# Shaping a nanobody against Providencia excisionase

Our target was excisionase from Providencia, with this sequence: MTLDNAYMTTKDVCEHLRISSRTLDRRRKRAVLPFPEPDCSYQGSENRWFKYKVLEWQTKDSELSKASRK

Our starting binder was a 120-residue nanobody: QVQLQESGGGLVQAGGSLRLSCAASGSISSFNPMGWYRQAPGKQRELLASILSDGTTVYADSVKDRFTISRDNAKNTVYLQINSLKPEDTAVYYCNSFVVYTAGSYADYWGQGTQVTVSS

Here is the predicted structure of the unmutated complex.
Amino acid sequence: MTLDNAYMTTKDVCEHLRISSRTLDRRRKRAVLPFPEPDCSYQGSENRWFKYKVLEWQTKDSELSKASRK
Amino acid sequence: QVQLQESGGGLVQAGGSLRLSCAASGSISSFNPMGWYRQAPGKQRELLASILSDGTTVYADSVKDRFTISRDNAKNTVYLQINSLKPEDTAVYYCNSFVVYTAGSYADYWGQGTQVTVSS
Repeated sequence: MTLDNAYMTTKDVCEHLRISSRTLDRRRKRAVLPFPEPDCSYQGSENRWFKYKVLEWQTKDSELSKASRK
Repeated sequence: QVQLQESGGGLVQAGGSLRLSCAASGSISSFNPMGWYRQAPGKQRELLASILSDGTTVYADSVKDRFTISRDNAKNTVYLQINSLKPEDTAVYYCNSFVVYTAGSYADYWGQGTQVTVSS
């Protein structure tokens, strides 16, 4: 059985992207290509994002960053 | 302006395969990344796979053992091979391309979608 981890917590996102939670917060509030809003929240639980949305954002952010470096 | 045209959808029996194609055209020639999404009735549109011009791929965990994305950079065309189809794969499949014009200037372009229907 392959575990299909459909969600990432804030900790998972920060570890995956190798950034601090403060940096993640800045990415979420960024005007240009903001990090996506959480997909799922329960009372008393952490924010969660579908893994594919995190990966989608990551690839687009990489391309946008290349244009900024010119 | 940019146009994306999907093809290759249709009705197929469970266990079957389809190959979807999407050709990008327009006055802009920088289509990167390109990807495939789907949306079933009453569900959110979800990313299936994305591919960069250098061949780097990203897959949703739920499909990575059955779906394969590829691209032909000369034709600005992206493909999705979808194997071992299940009724739960029934959805409208959309092609997407991301285009960065300058720092801070970007757009996503979407095709009209192609229906895939999997019968049991």

Residues are numbered sequentially along each chain, not by an antibody scheme. Every structure and every change in binding was predicted by computation, and none was confirmed by measurement.

Let's look at the site. The nanobody lay along a target helix running from K51 to S68. From its framework, D61 formed a salt bridge with target K51, L47 rested on target Y52 and E56, and Y37 hydrogen-bonded to that same E56. N32 in CDR1 bonded to target E63, and V58 in CDR2 met target L55. CDR3 covered the helix around target K60 and reached a neighbouring target loop at V32 and L33.

Each variant was built on the best design so far, which we'll call the baseline, and compared with it.

## CDR3 and the middle of the target helix

After F98H, the binder showed a predicted loss in affinity relative to the baseline. F98, in CDR3, had lain against target K60 and E63. Histidine is smaller and more polar, so it may have suited their carbon stems less well, but the variant could not be placed reliably.

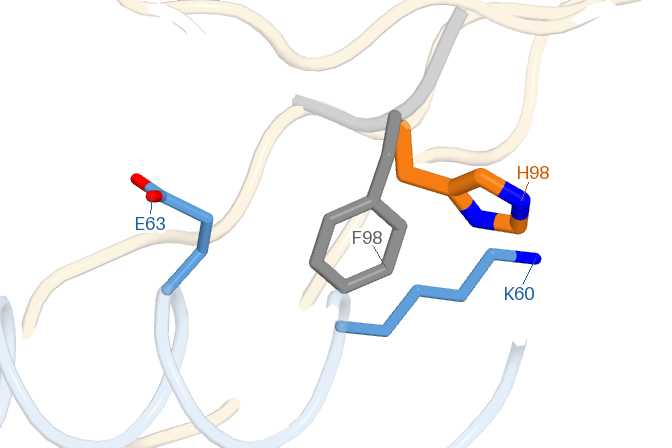
F98H is laid onto the earlier pose near target K60 and E63, with the old side chain gray, the new one orange and target residues blue. Only one of the repeated predictions is pictured each time, with dashes for its possible hydrogen bonds; the text goes by what most predictions agree on, which may be fewer bonds.

The computed effect of Y106D+D108N on affinity was detrimental. In CDR3, Y106 had covered target V32 and L33 and hydrogen-bonded to the L33 backbone, while D108 had formed a salt bridge with target K60. The new pose was uncertain, and either the missing ring or the neutralized charge could have been responsible.

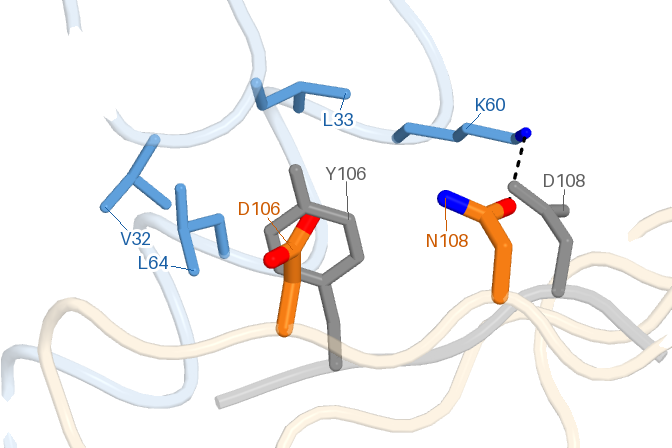
Y106D+D108N appears with target V32, L33, K60 and L64.

The modelled grip of the S50R+D108V variant loosened. S50, in CDR2, had only grazed target T59, and valine at binder position 108 could not keep the salt bridge. With no dependable structure, we could not separate the two effects.

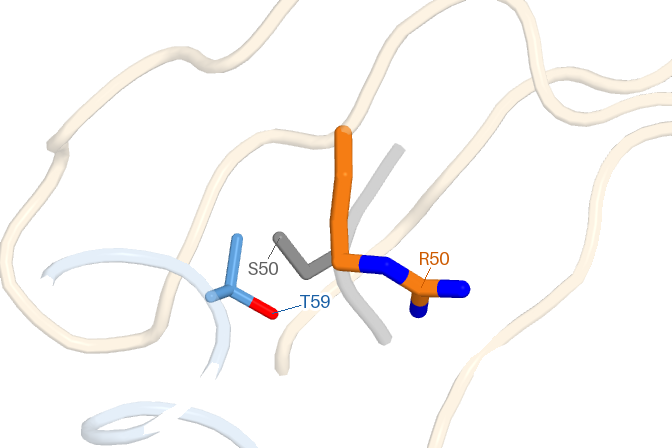
S50R is shown beside target T59.

Once D108R was made, the binder was predicted to grip more loosely than the baseline. Its contacts were unresolved, but a positive charge replacing the partner of target K60 plausibly turned attraction into repulsion.

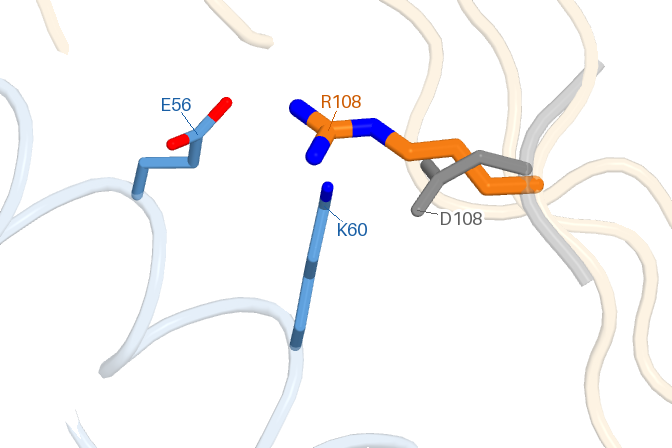
D108R is laid onto the earlier pose near target E56 and K60.

Incorporating N96W was not expected to alter affinity. This CDR3 position had made no steady contact, and tryptophan now leaned on target K60. Binder P33 also met target T59, but binder L47 left target E56, and binder D108 came near that glutamate's like charge. Gains and losses may have cancelled, and the starting design remained our baseline.

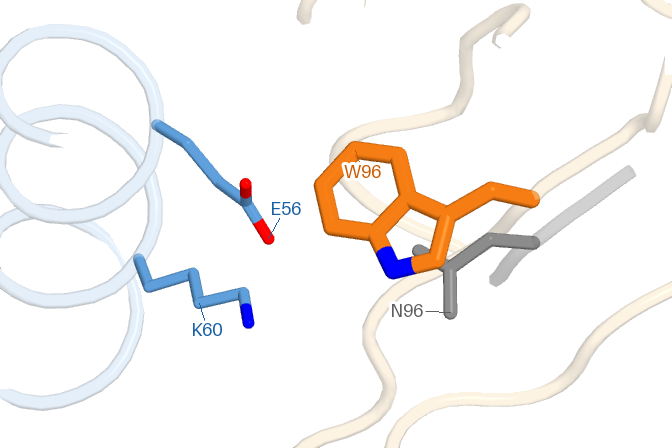
N96W appears with target E56 and K60.

After P33V+D108E, the binder showed a predicted gain in affinity. In CDR1, proline had only brushed target T59 and E63, whereas valine settled against both. Binder E108 kept the bridge to target K60, though it lay near the negative target E56. Binder F98 and V100 lost touch with target E63, and binder Y106 lost its hydrogen bond.

Better packing by valine was one possible explanation, but neither substitution was tested alone. Both entered the baseline.

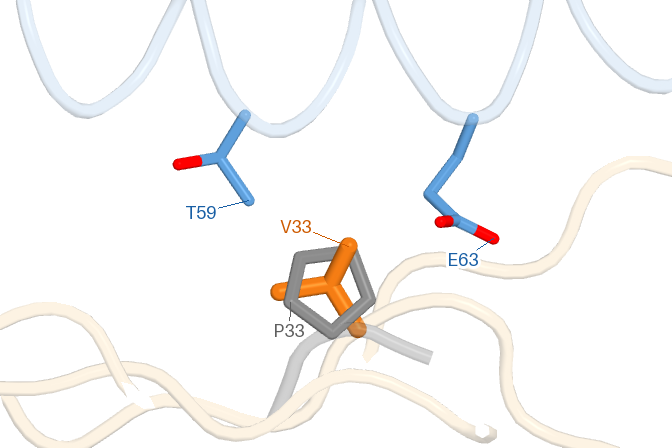
P33V is shown with target T59 and E63.

On this new background, the predicted effect of F98H was strongly detrimental. The phenylalanine now touched target L33 and K60, spanning loop and helix. Histidine again gave no trustworthy pose, and the repeated loss suggested that this spot favored a nonpolar ring.

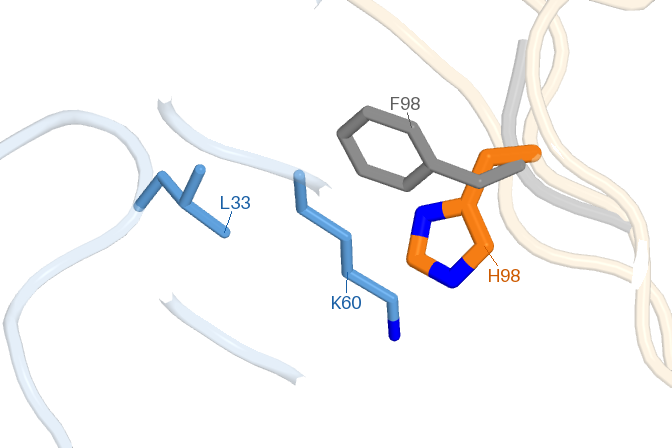
F98H is laid onto the earlier pose near target L33 and K60.

The computed grip of the N96R+F98D variant loosened greatly. Binder N96 had scarcely reached target K60. Arginine there risked repelling that lysine, while aspartate removed the ring lying against target L33 and K60. Both explanations were inferences, since the new contacts could not be established.

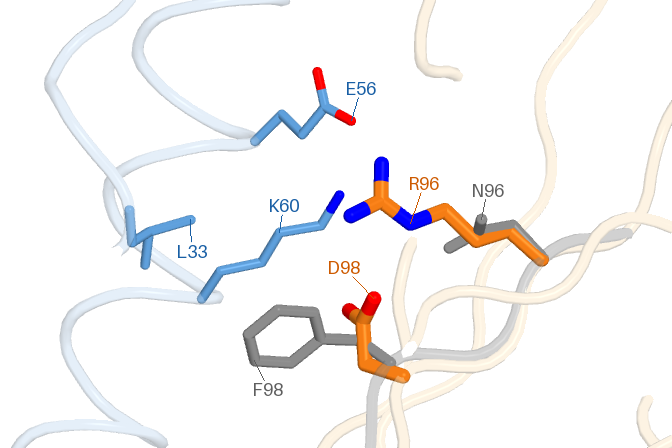
N96R+F98D is laid onto the earlier pose near target L33, E56 and K60.

With S50A+E108R, the binder was expected to hold the target far more loosely. Binder S50 had no stable contact to lose, whereas E108 had paired with target K60. Charge reversal was the likelier cause, echoing D108R, although no clear pose emerged.

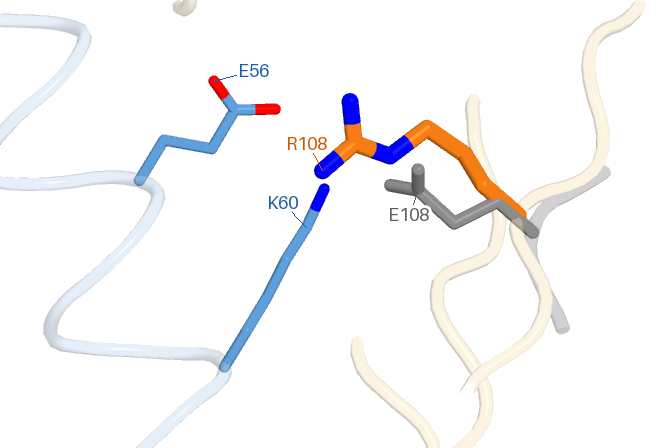
E108R is laid onto the earlier pose near target E56 and K60.

## CDR1, CDR2 and the end of the helix

Incorporating F31H+G104R boosted predicted affinity. In CDR1, F31 had made no consistent contact, but histidine lay against target K66 and A67. In CDR3, arginine rested on target V32, which glycine had hardly reached.

The bonding around target E63 also shifted: binder N32 traded its earlier contacts for a backbone hydrogen bond, and binder S53 gained hydrogen bonds. Framework E46, meanwhile, left target Y52. Broader coverage may have helped, though neither substitution could take sole credit. Both were carried forward.

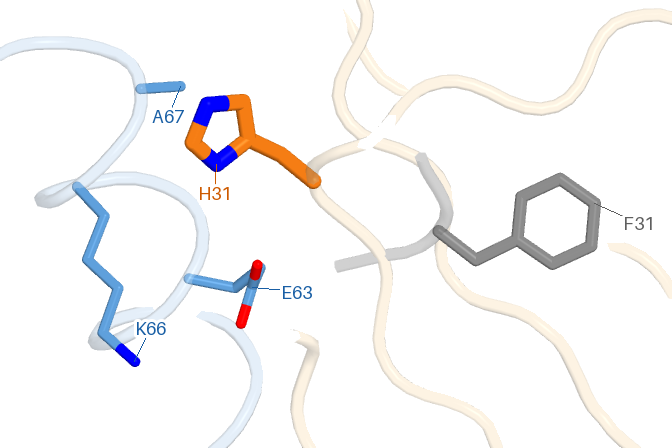
F31H is shown near target E63, K66 and A67, with the old binder laid onto the new pose.

After L52H, the binder showed a loss in computed affinity. At this CDR2 position, histidine kept leucine's contact with target T59 and added packing and a hydrogen bond to target E63. However, binder S53 lost its bonds to that glutamate, and binder V58 left target T59. The new bond apparently displaced more useful interactions.

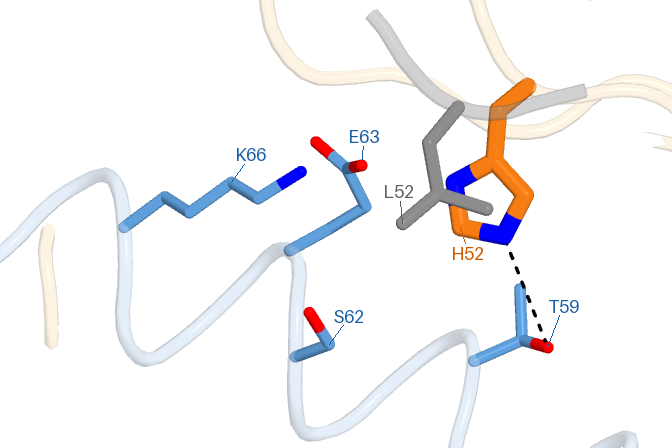
L52H appears with target T59, S62, E63 and K66.

## CDR3 and the target loop

The expected effect of Y106R on affinity was severely detrimental. In this baseline, tyrosine covered target V32 and L33 and once more bonded to the L33 backbone. Arginine kept only the V32 contact. Binder F98 also lost target L33, and binder N32 its bond to target E63, suggesting that the tyrosine helped seat the wider interface.

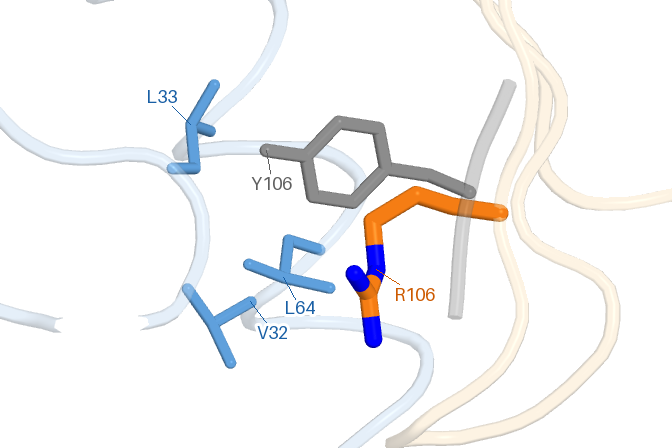
Y106R is shown with target V32, L33 and L64.

The modelled grip of the F98L variant loosened sharply. Leucine still touched target K60 but no longer reached target L33. Binder H31 lost target K66 and A67, and binder N32 exchanged its bond to target E63 for simple packing, while binder Y106 picked up target L64. Hydrophobic character alone seemed insufficient without the ring's reach and shape.

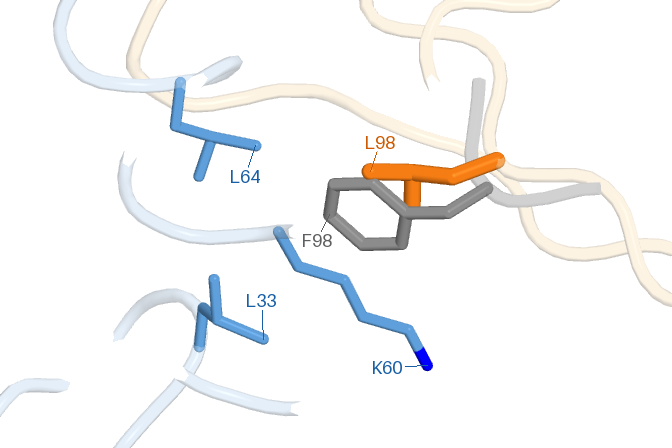
F98L appears with target L33, K60 and L64.

Once S53T+Y106K was made, the predicted hold was far weaker than the baseline's. In CDR2, threonine only skimmed target E63, losing serine's hydrogen bonds, and the bond from binder N32 went too. Lysine touched target L33 but gave up the backbone bond and target V32. Damage at either patch could have mattered.

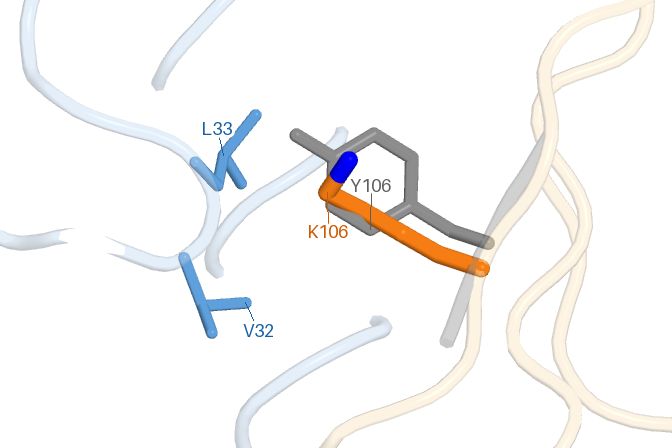
Y106K is shown beside target V32 and L33.

Incorporating V58A+F98L greatly reduced predicted affinity. Binder V58 had rested on target L55 and T59, and alanine offered less surface for that job. The variant could not be positioned with confidence, and because F98L alone had been so costly, alanine's share was unknown.

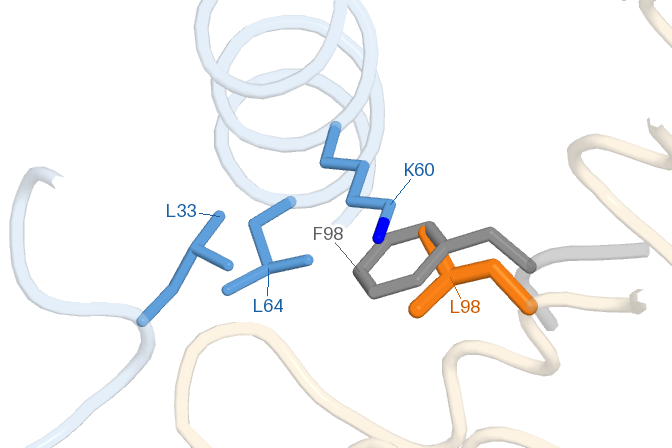
F98L is drawn with target L33, K60 and L64.

After S53W+Y106F, the binder showed a predicted loss in affinity. Phenylalanine preserved the packing on target V32 and L33 but lacked the hydroxyl for the backbone bond. Tryptophan found no lasting contact, and the bonds from binder positions 53 and 32 to target E63 disappeared, although binder L52 now touched it. Keeping a ring may explain why this loss was milder than with arginine or lysine at 106.

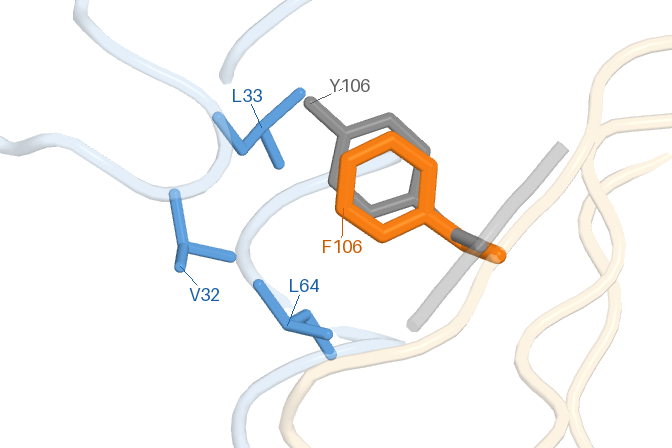
Y106F appears with target V32, L33 and L64.

## Along the helix face

The computed effect of H31R+F98L on affinity was detrimental. Arginine kept target A67, lost target K66 and approached the positive target K70. Leucine again missed target L33, while binder A103 gained target A67. The loss was smaller than with F98L alone, for reasons the contacts did not make clear.

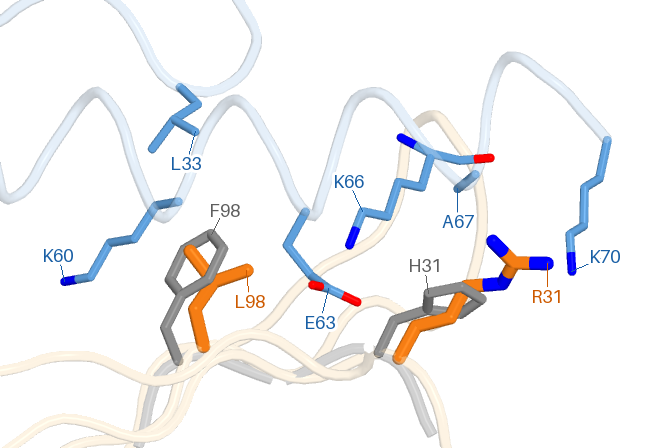
H31R+F98L is shown with target L33, K60, E63, K66, A67 and K70.

The predicted grip of the S50R variant tightened. Where serine had barely met target T59, arginine stretched along target E56 and T59 and hydrogen-bonded to the threonine. Binder L47 lost its contact with target E56, but binder E108 also no longer sat near that like charge.

A long, positive side chain seemed to suit this acidic, polar patch, and it was kept. In hindsight, D108V was probably the liability in S50R+D108V, although the backgrounds differed.

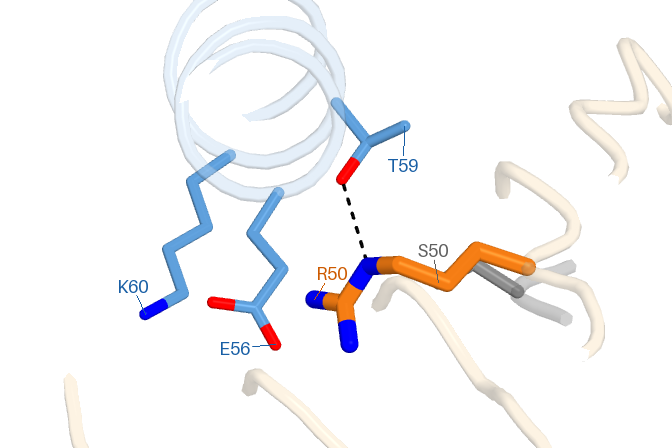
S50R appears with target E56, T59 and K60.

## The whole interface

The best design carried F31H+P33V+S50R+G104R+D108E. It was predicted to bind far better than the start, with moderate confidence in its modelled interface.

Here is its sequence: QVQLQESGGGLVQAGGSLRLSCAASGSISSHNVMGWYRQAPGKQRELLARILSDGTTVYADSVKDRFTISRDNAKNTVYLQINSLKPEDTAVYYCNSFVVYTARSYAEYWGQGTQVTVSS

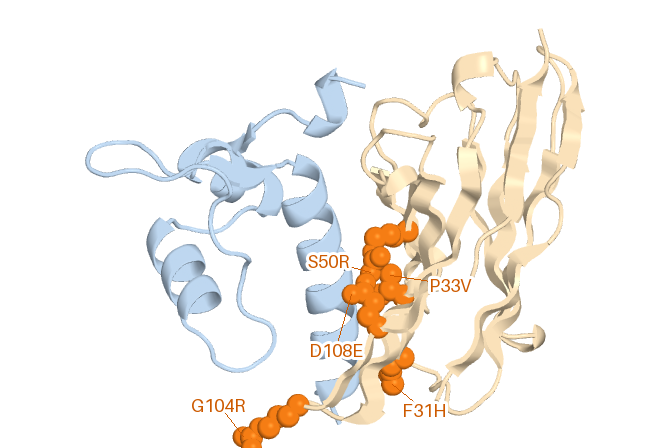
The whole final complex shows the target in pale blue and the binder in pale orange, with side chains that differ from the start as orange spheres.

So what did this target want from a binder? In CDR3, the predictions favored phenylalanine at 98 to span target L33 and K60, tyrosine at 106 to pack against and bond to the target loop, and an acidic residue at 108 to pair with target K60.

Along the helix, they favored arginine at binder position 50 against target E56 and T59, leucine at 52, and a small serine at 53 bonding to target E63. Binder V33 with E108, and H31 with R104, were supported only as pairs. The framework contacts from Y37, L47 and D61 persisted but were never varied.

The predictions argued against removing or reversing the charge at 108, replacing the rings at 98 and 106, or adding a hydrogen bond to target E63 at the expense of those already there.